# Shaping a minibinder for a YgiT-type zinc finger protein

The target is a YgiT-type zinc finger domain-containing protein from the Terrabacteria group.

Target sequence: MFFRKCKKCGGKLVLVDANIEVDIGGKTQKVKNVPAKQCTECRNLVVNEYVIERIKQYARDYPADILDFAECENEEGVAASSIL

Starting minibinder: NSEEEKRGMRIFESKIRIIPLGKGSLEVEINGKTLILFLDKNKRIMVRFKDKNGNVREIPLEELMKRNPRFAVELEDVEDEVEKNYEKVKAAQ

In silico complex, binder last:
Amino acid sequence: MFFRKCKKCGGKLVLVDANIEVDIGGKTQKVKNVPAKQCTECRNLVVNEYVIERIKQYARDYPADILDFAECENEEGVAASSIL
Amino acid sequence: NSEEEKRGMRIFESKIRIIPLGKGSLEVEINGKTLILFLDKNKRIMVRFKDKNGNVREIPLEELMKRNPRFAVELEDVEDEVEKNYEKVKAAQ
Repeated sequence: MFFRKCKKCGGKLVLVDANIEVDIGGKTQKVKNVPAKQCTECRNLVVNEYVIERIKQYARDYPADILDFAECENEEGVAASSIL
Repeated sequence: NSEEEKRGMRIFESKIRIIPLGKGSLEVEINGKTLILFLDKNKRIMVRFKDKNGNVREIPLEELMKRNPRFAVELEDVEDEVEKNYEKVKAAQ
């Protein structure tokens, strides 16, 4: 009800941590532990635009053969806390 | 399949609860975290939350999502509900 459906088949999307490849300026960057959604029916993998943007931003400054998304998301001041 | 899950893909569930508040605001509970979503005077979606130090912050929802991409993955489903709630409130005025 509150979850978007797979655009390819209409199936349910579930949250996963996935290893993906991201094209950055014509180069393929491997990234592990990436938060994503995967369709339970057709297994299509969907990655949020803000996740991709963070990967590209981090890779620009800290090139590596394989990036760990946990390192990409650990910038100070970005973590949100609960609102009471 | 389970072998691909073991090689670096994990599946988990997101628990989301949306509670309409008065005047177009929404309380959103996501995996134990609580946010207040509302529209500012320019109709931009804003979020109110407490940071790690206990200070109440108000920023555009887009900024929160840019700063916290993992949270953005969970919040993308909520954006449609904010628009629905806004249209409901607007129609009632």

Every structure and every change in binding described here comes from computation, not measurement.

## Helix 3 and its neighbor, helix 2

The V73F variant shows far poorer predicted binding than the starting sequence. In the binder's helix 3, Val73 nestles against target Leu15, Pro35 and Lys37, and its backbone hydrogen-bonds to that lysine. With phenylalanine, no reliable bound arrangement emerges, suggesting that the ring is too large for the site.

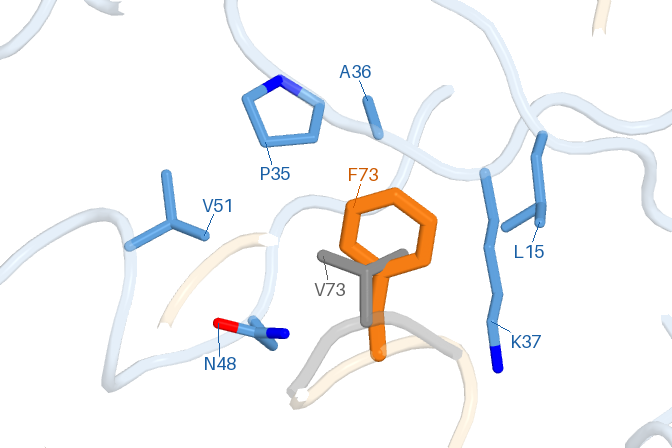
V73F, with the old side chain in gray, the new one in orange, and target residues including Leu15, Pro35 and Lys37 in blue. Each close-up shows one of several predicted models, with close polar atoms joined by dashes; a bond that most other predictions lack is treated as absent in the text.

The predicted outcome for K66M, compared with the parent sequence (the best design so far), is a wash. Either residue in helix 2 leans on target Tyr50 and bonds through its backbone to target Arg54, so the charge seems dispensable. Lysine stays.

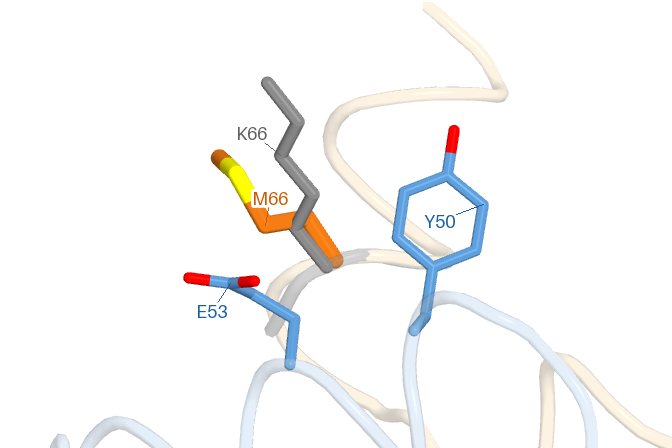
K66M beside target Tyr50 and Glu53.

## The loop after helix 1 and other contact points

With F12R in place, predicted binding rises. This loop position keeps its backbone hydrogen bond to target Leu15 and still lies along Leu15, Val16 and Asp17. Arginine adds a salt bridge to that aspartate, the likely source of the gain, while binder Arg10 picks up a hydrogen bond to target Asn33. This design becomes the parent sequence.

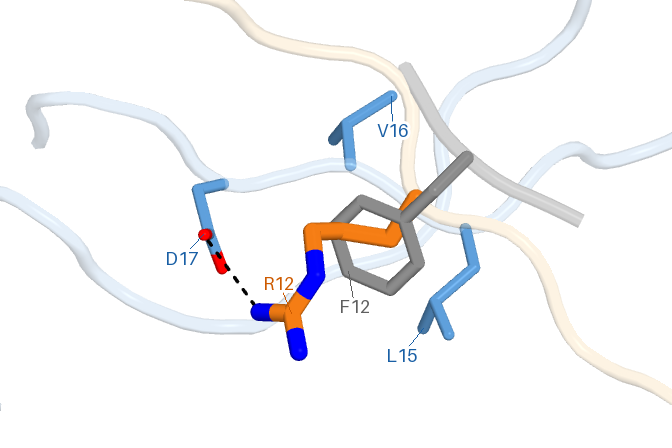
F12R beside target Leu15, Val16 and Asp17.

R12F+I16L+P69L is predicted to disfavor binding strongly. Phe12 gives up the salt bridge, Leu16 in strand 1 meets target Phe2, and Leu69 in helix 3 keeps proline's contacts while adding target Phe69. The binder shifts, losing backbone bonds from its Lys66 and Arg67 to target Arg54. Rigid proline may help position that stretch, but the replacements cannot be judged separately here.

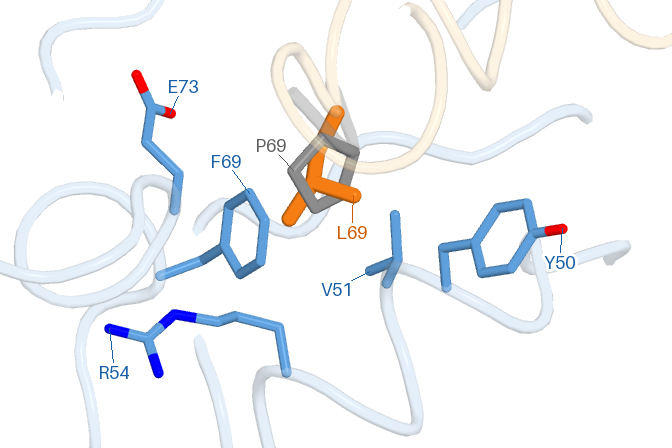
P69L among target Tyr50, Val51, Arg54 and Phe69.

The E4A+S14T+T34F variant shows poorer computed binding. Ala4 in helix 1 and Phe34 in strand 3 only graze target Arg43 and Ile83, respectively, where their predecessors had no lasting contact. Loop residue Thr14 remains as marginal as serine. Binder Glu74 loses touch with target Leu15, but no single replacement can be blamed.

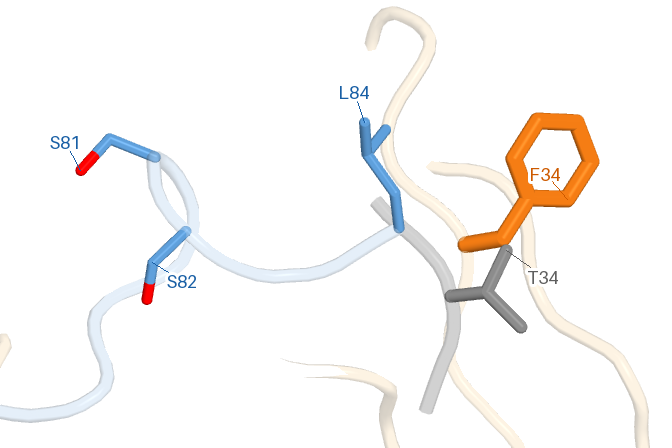
T34F near target Ser81, Ser82 and Leu84.

## Along the helices and into strand 4

Against the parent sequence, the modelled outcome for K84E is a wash, and it is not kept. Neither residue at this helix 3 position engages the target. A new salt bridge between binder Glu79 and target Arg4 brings no evident benefit.

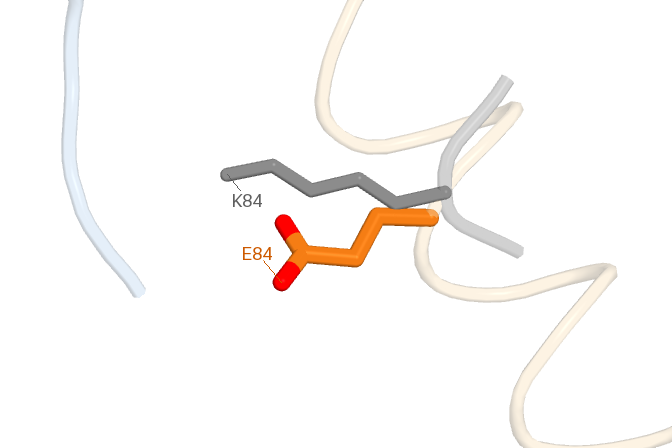
K84E, with no target residue close enough to draw.

With M65V in place, predicted binding falls sharply. Valine still touches target Tyr50, as methionine does, but helix 3 loses contacts, including the backbone bond from binder Val73 to target Lys37 and the salt bridge from binder Glu76 to target Arg4. A short, beta-branched residue may suit helix 2 poorly and unsettle the neighboring helix.

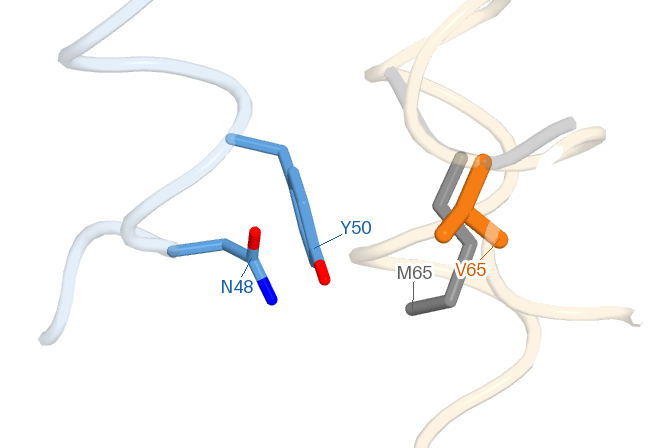
M65V beside target Asn48 and Tyr50.

F49Y+K66R+E87R is predicted to favor binding. In strand 4, Phe49 only brushes target Ile83, whereas Tyr49 settles against both Val78 and Ile83. Binder Lys33 also gains hydrogen bonds to the target backbone at Ala80 and Ile83. Arg66 keeps the contact with target Tyr50 but drops the bond to Arg54, and Arg87, like the glutamate before it, has no steady partner on the target.

A closer fit to the target's C-terminal stretch is a plausible explanation, though no design isolates it. All three replacements join the parent sequence.

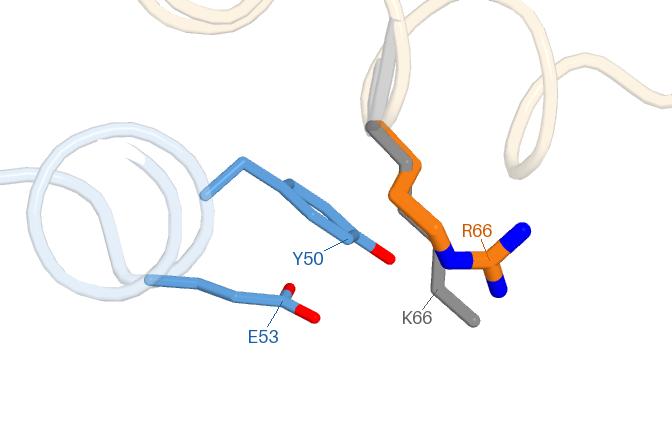
K66R beside target Tyr50 and Glu53.

## Helix 3 and the binder's sheet

The D77L variant shows far poorer predicted binding. Asp77 in helix 3 rests against target Phe3, hydrogen-bonds to the backbone of target Arg4 and pairs with the charge of target Lys37. Leucine can make neither polar interaction and merely skims target Leu15 and Lys37. Binder Lys33 also loses its hydrogen bonds to the target.

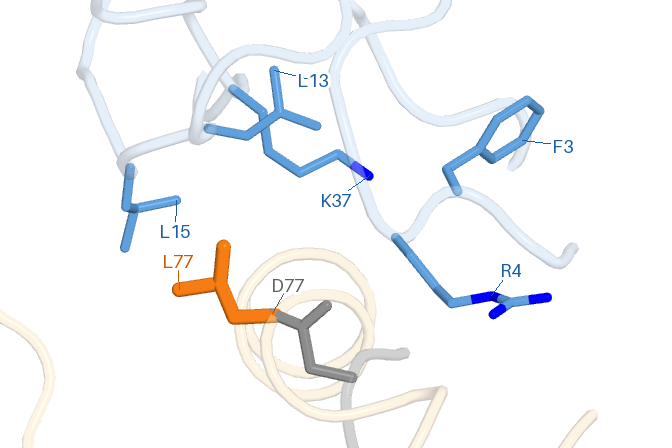
D77L among target Phe3, Arg4, Leu15 and Lys37.

The computed outcome for I18Y, relative to the parent sequence, is a large loss. Neither side chain at this strand 1 position holds a target contact, and the scattered gains and losses elsewhere do not explain the result. Tyrosine might disturb the binder's own fold.

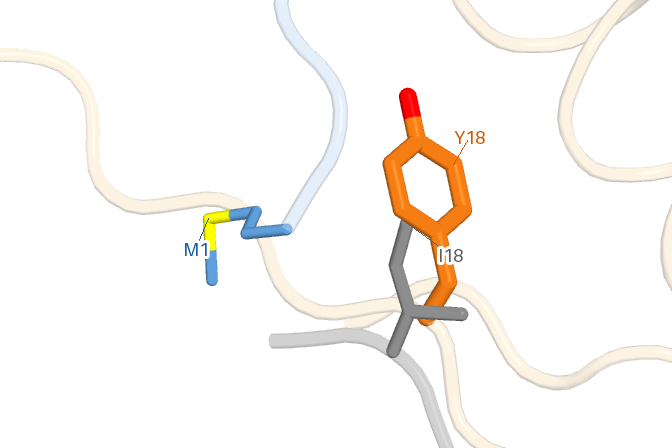
I18Y near target Met1.

With K23G+L39I+K84E in place, predicted binding stays level. These positions, in a loop, strand 3 and helix 3, remain off the interface. New contacts from binder Arg12 to target Val16 and binder Ile18 to target Met1 bring no clear advantage, and the parent sequence stands.

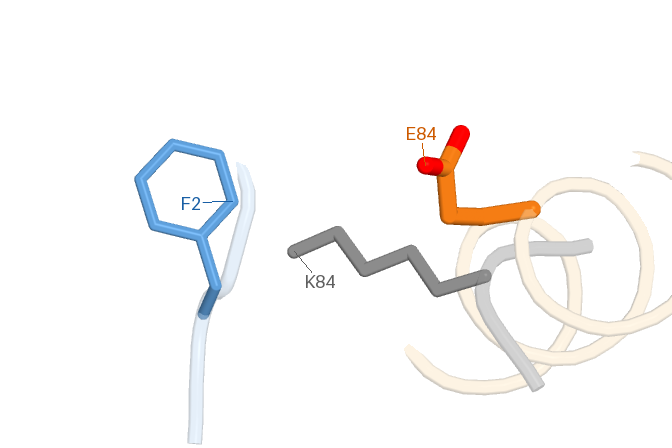
K84E with target Phe2 nearby.

A72L, within helix 3, strongly disfavors binding in the prediction. Both residues meet target Tyr50, but with leucine the binder sits differently: its Met9 leaves target Val16 and Gln38, while its Arg10 and Ile11 find new contacts. Alanine probably allows a close approach that leucine obstructs.

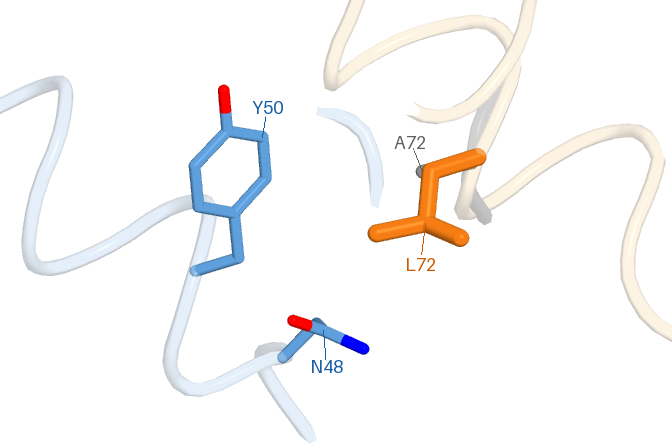
A72L beside target Asn48 and Tyr50.

## Loops and charged positions

The G32Y variant shows poorer modelled binding. Loop residue Gly32 lightly touches target Leu84, whereas tyrosine finds no lasting contact. Binder Lys33 no longer rests on target Ala80, and binder Asn68 lets go of target Val78 and Ala79. Glycine's flexibility may help the binder accommodate this end of the target.

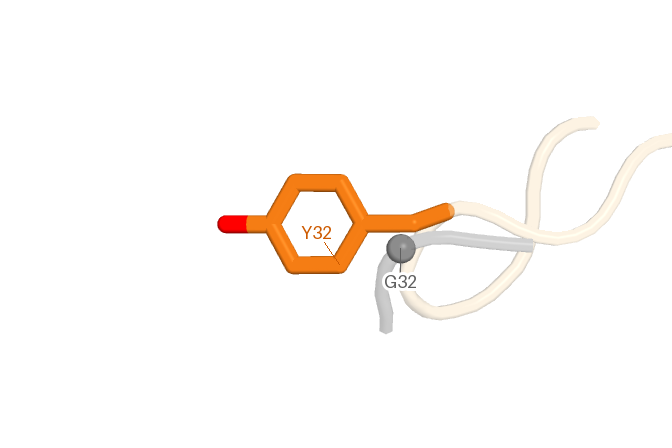
G32Y, with no target residue near enough to be shown.

Set against the parent sequence, R67D is predicted to be a wash and is not adopted. This helix 2 position trades contact with target Gly77 for glancing contacts with target Arg54 and Glu76. Its tolerance of a charge reversal suggests a peripheral role.

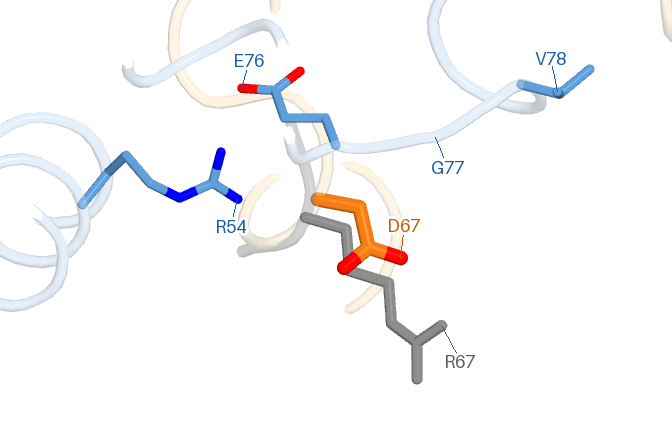
R67D near target Arg54, Glu76 and Gly77.

With D77M in place, computed binding falls steeply. Methionine lies against target Phe3, Leu13, Leu15 and Lys37, but forfeits aspartate's hydrogen bond and salt bridge, and binder Lys33 again loses its bonds to the target. Together with D77L, this suggests that hydrophobic contact cannot substitute for the carboxylate.

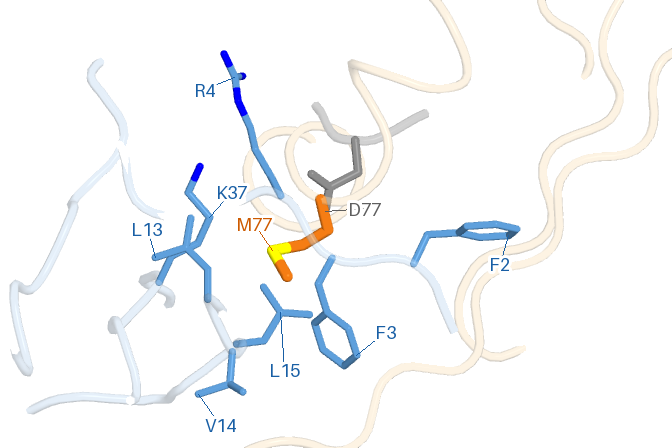
D77M among target Phe3, Arg4, Leu13, Leu15 and Lys37.

R10K, in the loop after helix 1, has a neutral predicted influence on binding. Lysine loses arginine's salt bridge to target Asp17 and hydrogen bond to target Asn33, yet keeps the backbone pairing with Asp17, which may be what matters most here. Arginine stays.

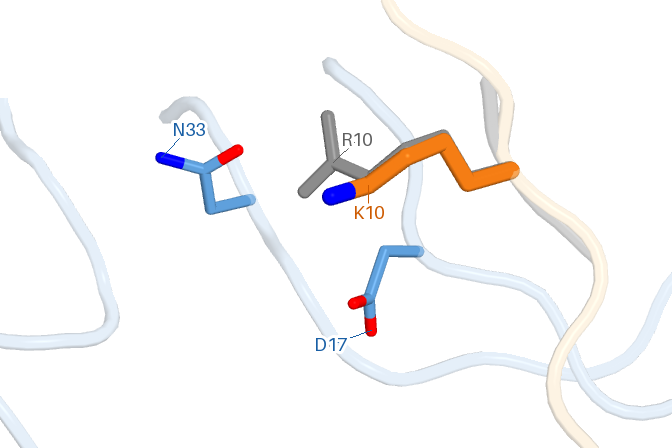
R10K beside target Asp17 and Asn33.

## The interface as a whole

The best design carries F12R+F49Y+K66R+E87R and is predicted to bind far better than the starting minibinder.

Final sequence: NSEEEKRGMRIRESKIRIIPLGKGSLEVEINGKTLILFLDKNKRIMVRYKDKNGNVREIPLEELMRRNPRFAVELEDVEDEVEKNYRKVKAAQ

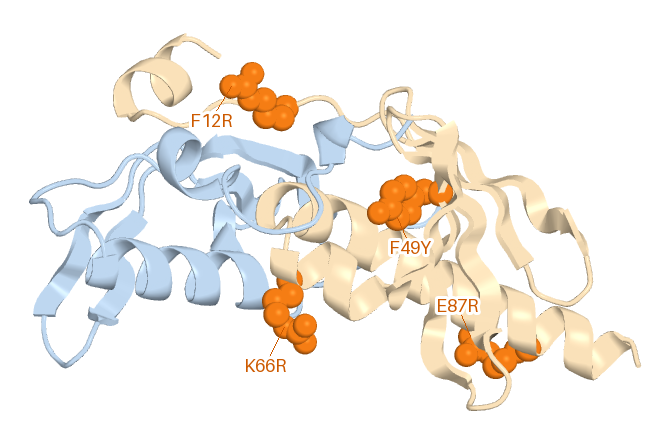
The final complex, with the target in pale blue, the binder in pale orange and the side chains that differ from the start as orange spheres.

The predictions favor a binder whose helix 3 combines compact side chains with acidic ones. Alanine at 72 and valine at 73 fit closely against the target, while binder Glu76, Asp77 and Asp80 meet the positive charges of target Arg4 and Lys37. Nearby, binder Met65 and Pro69 lie against target Tyr50, although the proline is never tested alone.

In the loop, the predictions favor backbone pairing from binder positions 10 and 12 to the target strand spanning Leu15 to Asp17, with arginine at 12 to complement the aspartate. Binder Lys33, Tyr49 and Asn68 hold the target's C-terminal stretch, with the caveat that tyrosine is tested only in combination.

Binder positions 10, 66, 67 and 84 tolerate the replacements tried. The changes to avoid, by these predictions, are added bulk at 72 or 73, a hydrophobic residue at 77, valine at 65, and tyrosine at 18 or 32, even though those last two positions have little or no contact with the target.